# Minibinder design against a Devosiaceae cytidine deaminase

The target is a cytidine deaminase from Devosiaceae.

Target sequence: MSENDKALFAAAEAVRGKAYAPYSNFHVGAAILADDGKIYSGCNIENASYPVGNCAEPSAIAAMIAGGGKRIQRIYVTGPGVTPVTPCGACRQRIREFADLDVEVISHGVDGTPLVQTLEQLLPHSFGPAFLGR

Starting minibinder: SERFDRALNDLDELAEFQRDFFDQGGGEALAEEYGFTDDIIEALREDPTAFRIFMRLFPSFLKPYADRQ

Computed backbone of the complex, before any changes:
Amino acid sequence: MSENDKALFAAAEAVRGKAYAPYSNFHVGAAILADDGKIYSGCNIENASYPVGNCAEPSAIAAMIAGGGKRIQRIYVTGPGVTPVTPCGACRQRIREFADLDVEVISHGVDGTPLVQTLEQLLPHSFGPAFLGR
Amino acid sequence: SERFDRALNDLDELAEFQRDFFDQGGGEALAEEYGFTDDIIEALREDPTAFRIFMRLFPSFLKPYADRQ
């Protein structure tokens, strides 16, 4: 595990402890290495109405944008147990807005081996900013 | 360092080392060295379990802080 990956894992695990998940007890953390060299983080925030809960990944993106980061260079997602916690479909699109297609998304169960996937692998042929002239 | 190893294995030693690390400017060092933002640093300050994981991942960074008085 590289120094950057160790830092991202440690950050994601540290903020996972802050997750608000009283309904599922499924605590997820995310850490983003941004284009400014800083690491931003977020955790999941459940809602009694599950569809309006907030996943860890968009929470970390919100922290990045508010903190002045603009692009995701690498993102770690951590959850409990040995099974990697991969982003849900909505979160893959939210990452797409701020990331190049070769950016790696690392999914890590706290006790398991990381699963490394590019954004392209997670969201093939995705709609993105270029479709709207960006 | 013997203190570093004790802190990994004893909750009272862990809490004391965690406190001393941050009292020695460790939070500023984390921001400078690893780019950690304030929320991450605060989580590491407040949660001994998170700090222990960090100790296991970064022993070379942390051991000098265990050797200070």
């Amino acid at each position: 595990m590289s120094e950057n990956d160790k830092a991202l894992f440690a950050a994601a695990e540290a903020v996972r402890g802050k997750a608000y998940a009283p309904y599922s007890n499924f605590h997820v953390g995310a850490a983003i290495l941004a284009d400014d060299g800083k690491i931003y983080s977020g955790c999941n925030i459940e809602n009694a109405s599950y569809p309006v809960g907030n996943c860890a990944e968009p929470s970390a993106i919100a922290a990045m944008i508010a903190g002045g980061g603009k692009r995701i260079q690498r993102i770690y997602v951590t959850g409990p147990g040995v099974t990697p916690v991969t982003p849900c479909g909505a979160c893959r699109q939210r990452i797409r807005e701020f990331a190049d297609l070769d950016v790696e998304v690392i999914s890590h169960g706290v006790d398991g081996t990381p699963l490394v996937q590019t954004l392209e692998q997670l969201l093939p042929h995705s709609f993105g900013p270029a479709f709207l002239g960006r | 360092s013997e203190r570093f190893d004790r802190a990994l294995n004893d909750l009272d030693e862990l809490a004391e080392f965690q406190r001393d690390f941050f009292d020695q400017g460790g939070g500023e060092a984390l921001a400078e060295e690893y780019g950690f933002t304030d929320d991450i640093i605060e989580a590491l300050r407040e949660d001994p379990t998170a700090f222990r994981i960090f100790m296991r991942l970064f022993p070379s960074f942390l051991k000098p802080y265990a050797d200070r008085q």

Nothing here is measured: all structures and effects on binding are model predictions.

Round 1. Against the parent (the best design so far, initially the starting one), the F36→P and L57→M variant is predicted to lose heavily on affinity. The parent's loop residue F36 rests on target A7 and I39, and its helix 5 residue L57 on target F9 and A10. The variant has no reliable placement. Proline removes an aromatic ring and constrains the loop, though methionine may share the blame.

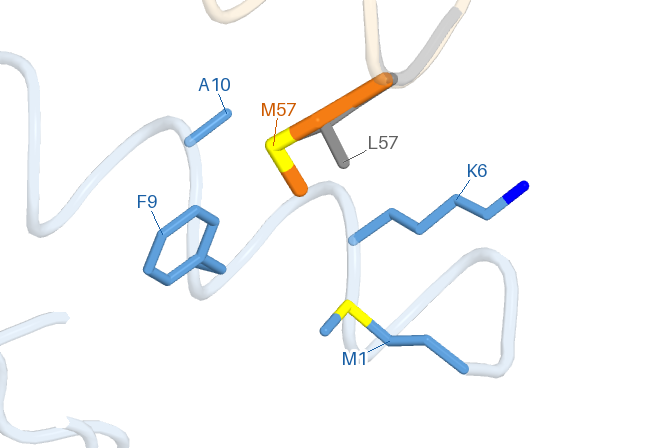
L57→M overlaid on the parent's pose near target M1, K6, F9 and A10, with the old side chain gray, the new one orange and target residues blue. Throughout, dashed lines are the polar contacts of just the one model drawn; the text follows the consensus of the predictions, so the two can differ.

Round 2. Per the model, Y34→R with I40→V probably lowers affinity sharply. Binder Y34, in helix 3, lies against target A7, while binder I40, in helix 4, covers target A11, I39 and S41. No dependable complex emerges. Added charge beside alanine or reduced packing from the shorter valine could each be responsible.

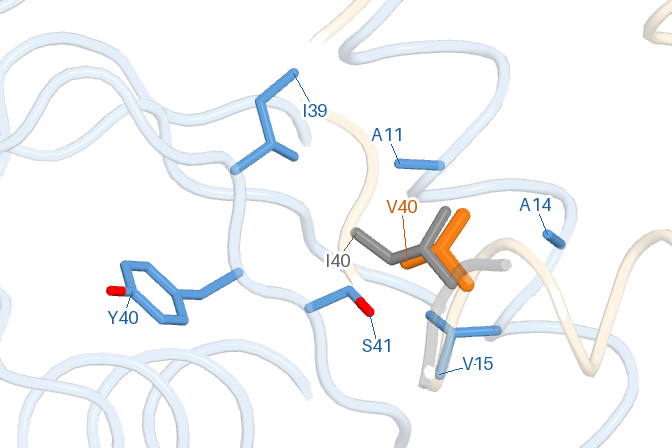
I40→V with target A11, A14, V15, I39, Y40 and S41.

Round 3. A50→V and F58→Q probably leave the binder holding the target far less tightly. The parent's A50, in helix 5, meets target A14, and its loop residue F58 lies on target K6 and A7. The variant's position is uncertain. Valine may crowd a close alanine pairing, and glutamine replaces a broad nonpolar surface with an amide.

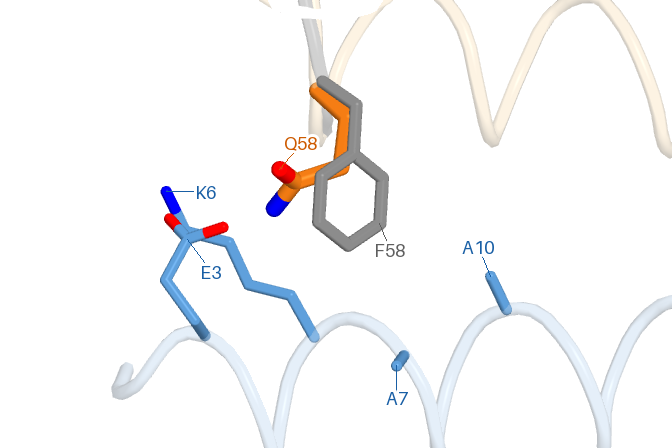
F58→Q overlaid on the parent's pose near target E3, K6, A7 and A10.

Round 4. If L44→R and F58→Y are introduced, the predicted verdict for binding is severe impairment. Binder L44, in helix 4, sits on target A14, whose methyl group offers nothing to a charge. Tyrosine keeps the ring that meets target K6 and A7 but adds a hydroxyl. The model cannot place this variant reliably, and the two effects cannot be separated.

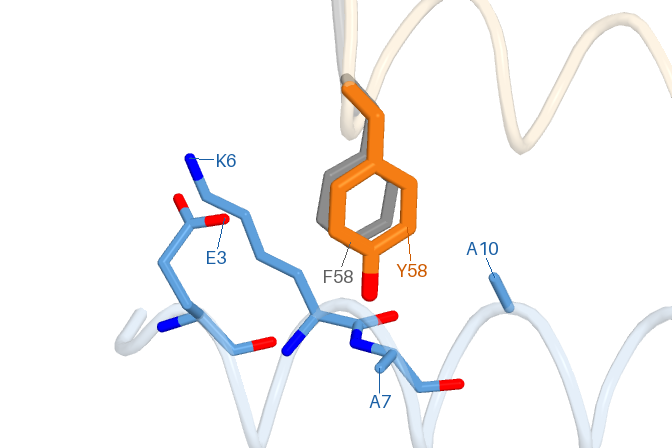
F58→Y overlaid on the parent's pose near target E3, K6, A7 and A10.

Round 5. With L44→P and F54→Y, the modelled association seems to deteriorate badly, and no trustworthy pose remains. Proline may distort helix 4 where the parent's leucine meets target A14. Binder F54, in helix 5, only grazes target A10, but a hydroxyl there could also be costly.

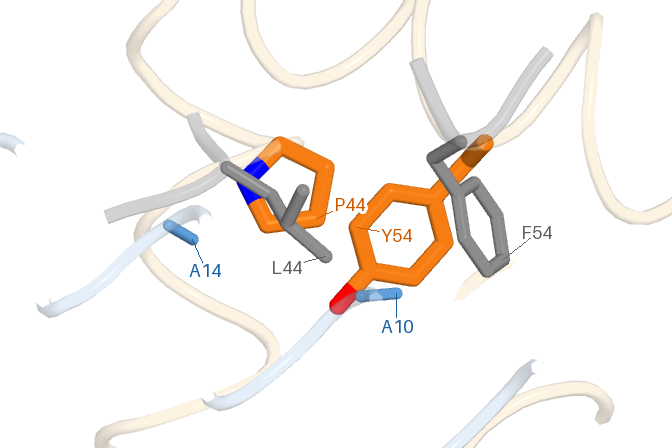
F54→Y and L44→P with target A10 and A14.

Round 6. The comparison of I41→V plus L44→F with the parent comes out better for predicted binding. Binder position 41, in helix 4, makes no lasting target contact with either residue. F44 reaches target A10 as well as A14, plausibly because small alanines leave room for a ring. Binder F36 also gains target A11, and binder I40 gains target Y40. Neither edit is tested alone, and both carry forward in the new parent.

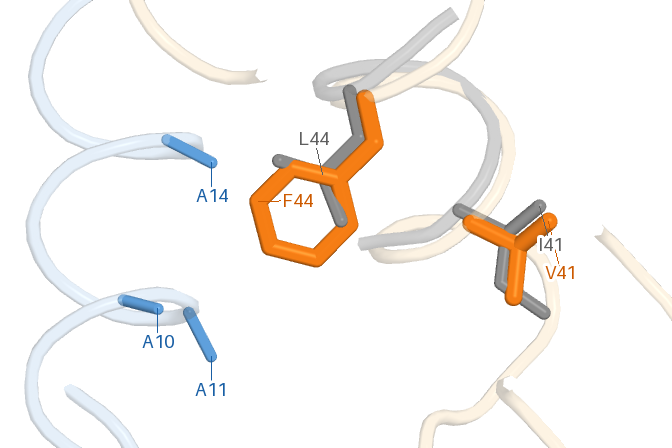
L44→F and I41→V with target A10, A11 and A14.

Round 7. Against the parent, the F58→H variant loses by a wide margin on predicted affinity. The phenylalanine's packing against target K6 and A7 gives way to an uncertain pose. Histidine is smaller and more polar, so this single edit suggests that an aromatic ring is not enough without a sizeable hydrophobic face.

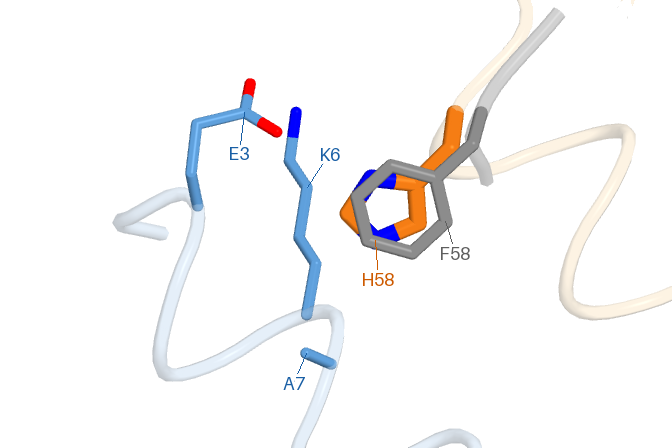
F58→H with target E3, K6 and A7.

Round 8. Per the model, G35→F probably causes a large drop in affinity. This binder loop position forms a main-chain hydrogen bond with I39, in a target strand, both before and after, so the contacts do not explain the loss. The loop may need backbone angles that come easily only to glycine.

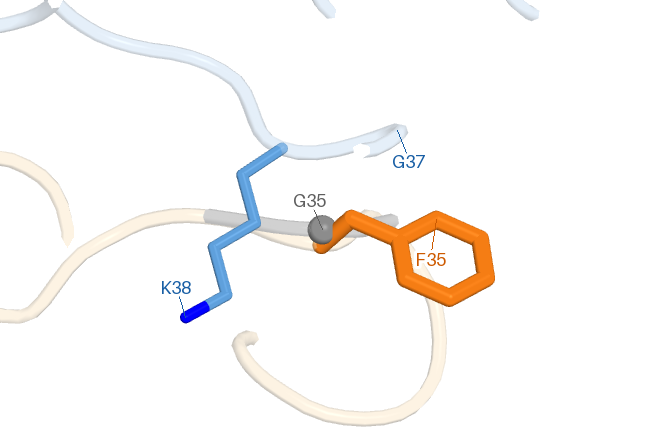
G35→F with target G37 and K38.

Round 9. F58→D probably leaves the binder attached much more weakly, with no reliable pose. Aspartate might seem a partner for target K6, but the parent's ring packs against both that lysine and target A7. A short carboxylate cannot supply the same nonpolar cover, and nearby target E3 may repel it.

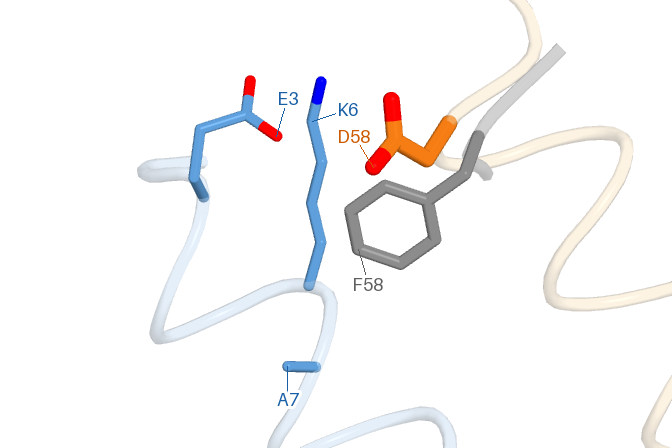
F58→D with target E3, K6 and A7.

Round 10. If L14→I and A43→E are introduced, binding is expected to be impaired. Binder position 14, in helix 2, has no regular target contact either way. In helix 4, E43 keeps the alanine's contact with target A14 and adds packing and a salt bridge with target K18, while binder I53 gains target A10. However, binder E46 loses its own bridge to K18, and binder T37 loses a main-chain hydrogen bond to target I39. The new ion pair may merely replace the old one.

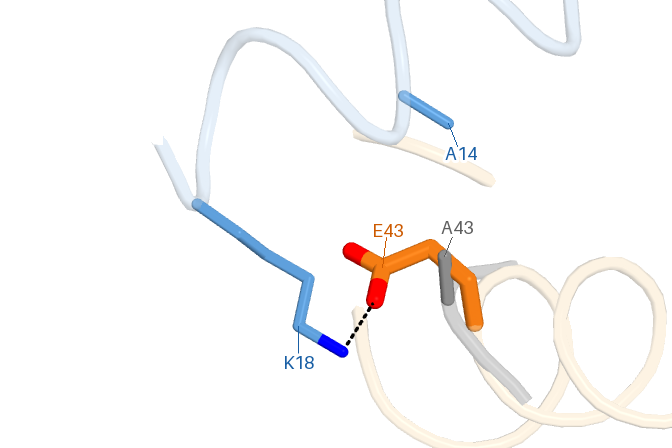
A43→E with target A14 and K18.

Round 11. With Y34→F and T49→S, the modelled association seems to improve. Binder position 34 goes from packing on target A7 to brushing A7 and I39, and position 49, in helix 5, has no persistent contact before or after. These contacts do not account for the gain, although dropping a hydroxyl could suit the nonpolar surroundings. Both edits enter the parent.

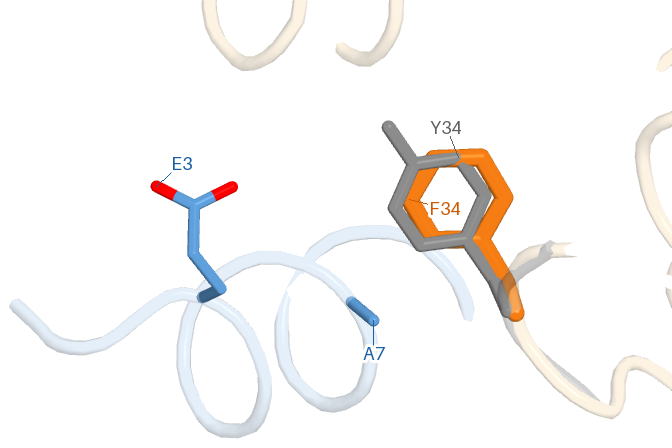
Y34→F with target E3 and A7.

Round 12. Set beside the parent, F54→L comes out better for predicted binding. Leucine, like phenylalanine, only skims target A10. The differences lie elsewhere: binder F34 now packs on target A7, and binder I53 on target A10. A smaller hydrophobic residue may let the neighboring side chains settle closer. This variant becomes the parent.

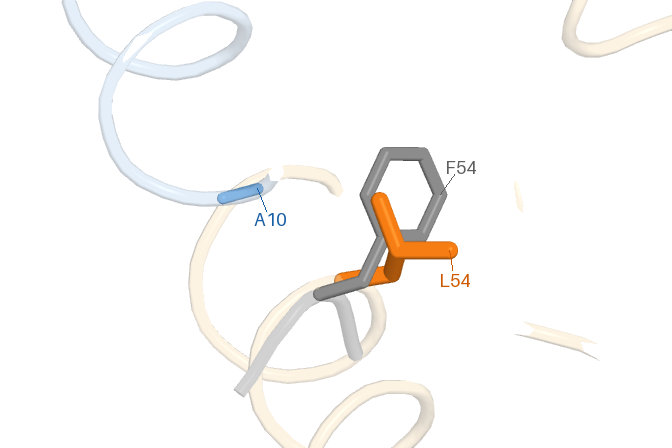
F54→L with target A10.

Round 13. Against the parent, the I40→E and E46→W variant is predicted to lose a great deal of affinity. Binder I40 covers target A11, I39, Y40 and S41, whereas E40 keeps only S41, hydrogen bonding to its side chain and backbone. In helix 4, W46 gives up the salt bridge to target K18 and finds no stable replacement. Binder L57 gains target A10, but binder T37 loses a main-chain bond to target I39. The new hydrogen bonds apparently cannot repay these losses.

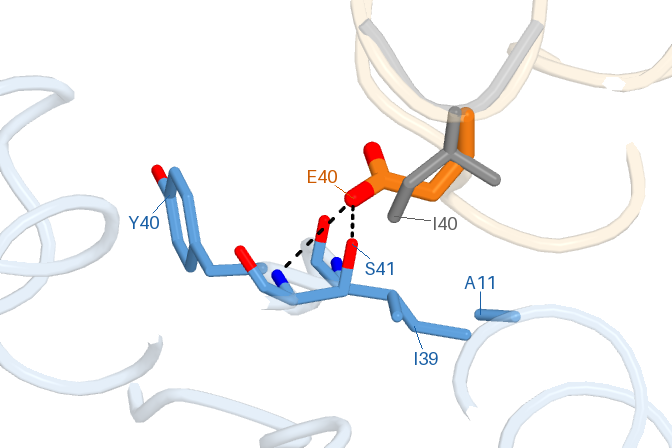
I40→E with target A11, I39, Y40 and S41.

Round 14. Per the model, V41→I with S49→T probably leaves affinity about the same, and the parent stays. Both edits restore starting residues, and neither binder position contacts the target consistently. This hints that the gains in rounds 6 and 11 owe more to L44→F and Y34→F.

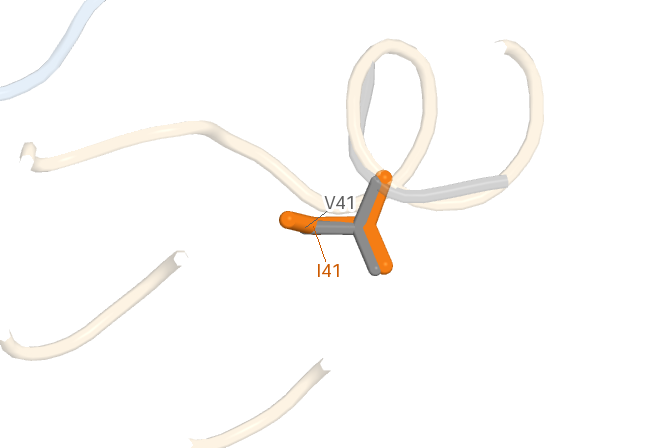
V41→I, with no target residue close enough to draw.

Round 15. A43→D and F44→L probably leave the binder holding on about as tightly, so neither is kept. The parent's A43 now only grazes target A14 and K18, while D43 packs on both and forms a salt bridge with K18. Binder L44 retains target A14 but loses A10. Also lost are binder F36 on target A11, binder I53 on target A10 and the main-chain bond from binder T37 to target I39. The added ion pair may offset the reduced packing.

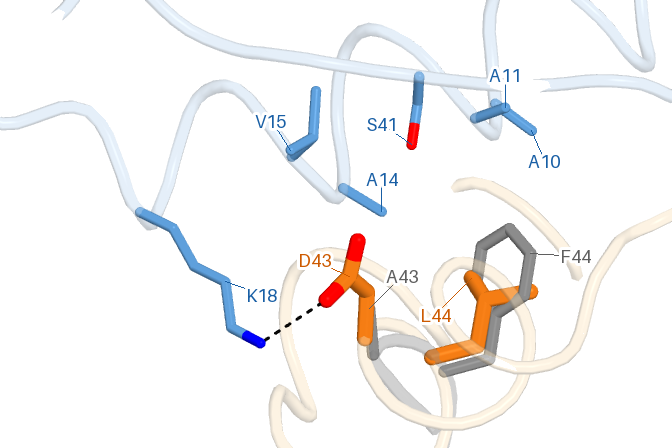
A43→D and F44→L with target A10, A11, A14, V15, K18 and S41.

Round 16. If T37→R is introduced, the computed verdict is a major impairment of binding. The parent's loop threonine packs on target K38 and Y40 and hydrogen bonds to the backbone of target I39, including through its own main chain. Arginine retains only the Y40 contact. A short hydroxyl-bearing side chain seems to hold the loop against the strand, whereas a long cation may be repelled by K38.

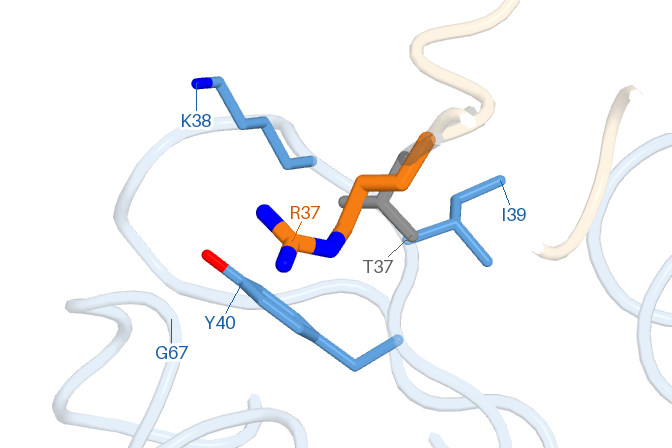
T37→R with target K38, I39, Y40 and G67.

Round 17. With E46→D and L54→K, the predicted association seems to deteriorate steeply, leaving no credible pose. Aspartate keeps the charge at binder position 46 but may be too short to reach target K18. Lysine brings charge to a hydrophobic position at the edge of target A10. Either could cause the loss.

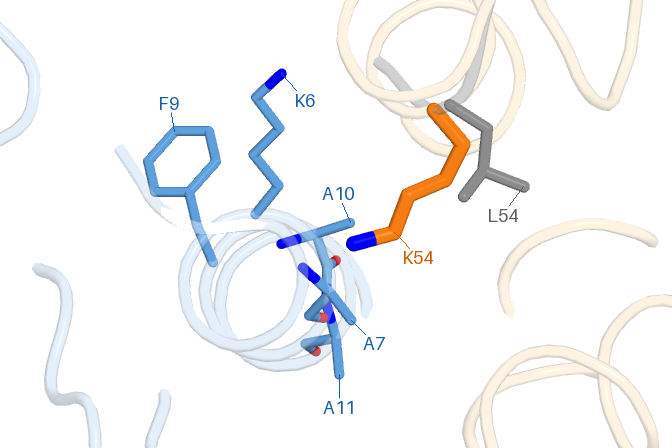
L54→K overlaid on the parent's pose near target K6, A7, F9, A10 and A11.

Round 18. Compared with the parent, F44→Y comes out far worse for predicted binding. The binder adopts a different pose, in which Y44 packs on and hydrogen bonds to target E13 instead of covering target A10 and A14. The alanine side chains offer the hydroxyl no partner, which may explain the move.

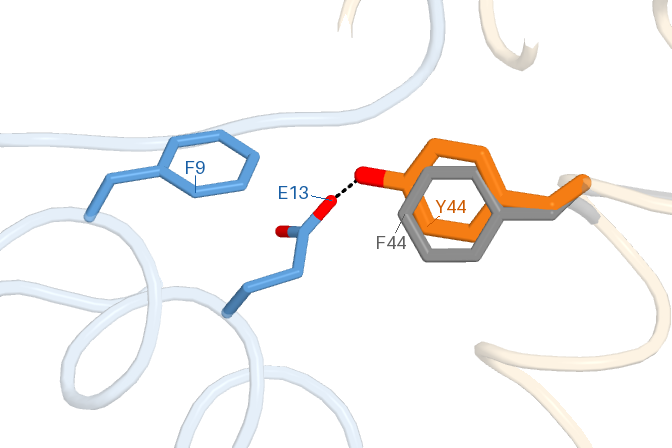
F44→Y with target F9 and E13, the parent overlaid on the new pose.

Round 19. Against the parent, the F36→I and T37→E variant loses substantially on predicted affinity, and it docks differently. Binder I36 touches target A7 and A10, where F36 spans A7, A11 and I39. Binder E37 keeps none of the threonine's contacts with target K38, I39 and Y40. Both edited residues thus lose hold of the strand, a likely reason for the decline.

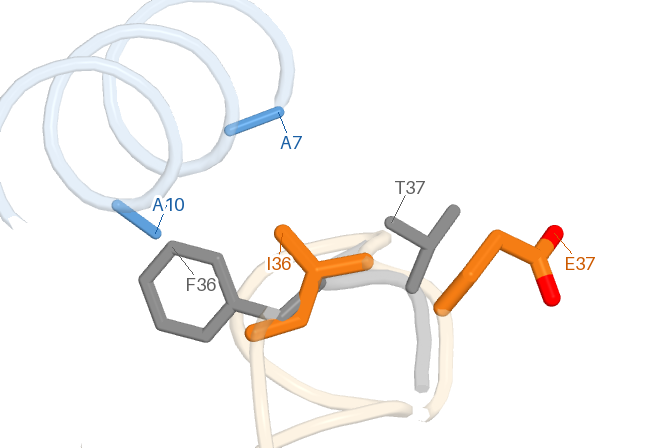
F36→I and T37→E with target A7 and A10, the parent overlaid on the new pose.

The best design overall comes from round 12 and carries Y34→F, I41→V, L44→F, T49→S and F54→L. It is predicted to bind far better than the starting design, with a confidently modelled interface.

Final sequence: SERFDRALNDLDELAEFQRDFFDQGGGEALAEEFGFTDDIVEAFREDPSAFRILMRLFPSFLKPYADRQ

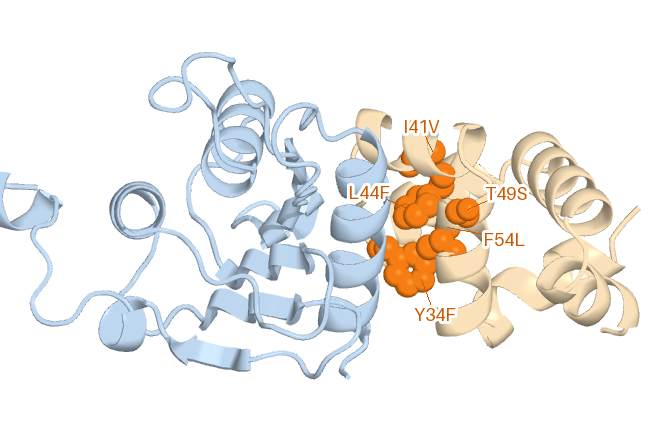
The whole final complex, with the target pale blue, the binder pale orange and side chains that differ from the start as orange spheres.

The predictions favor a binder that covers the target's alanine-rich helical surface (A7, A10, A11 and A14) with nonpolar side chains. Phenylalanines at binder positions 34, 36, 44 and 58 supply much of that cover, with I40 spanning helix and strand. Binder A50 meets target A14, while binder I53 and L57 flank target F9. At binder position 54, leucine is preferred to phenylalanine.

Along the target strand, the model favors G35 and T37 in the binder's loop, both hydrogen bonded to the backbone of target I39. Target K18 takes a salt bridge from binder E46, and variants with another acid at position 43 bring no net gain. Binder positions 41 and 49 tolerate the conservative swaps tried.

The clearest things to avoid, on these predictions, are bulk at binder position 35, arginine at 37, a hydroxyl on the ring at 44 and polar or charged replacements at 58. New polar contacts do not appear to compensate for losing nonpolar packing together with the loop's grip on the strand.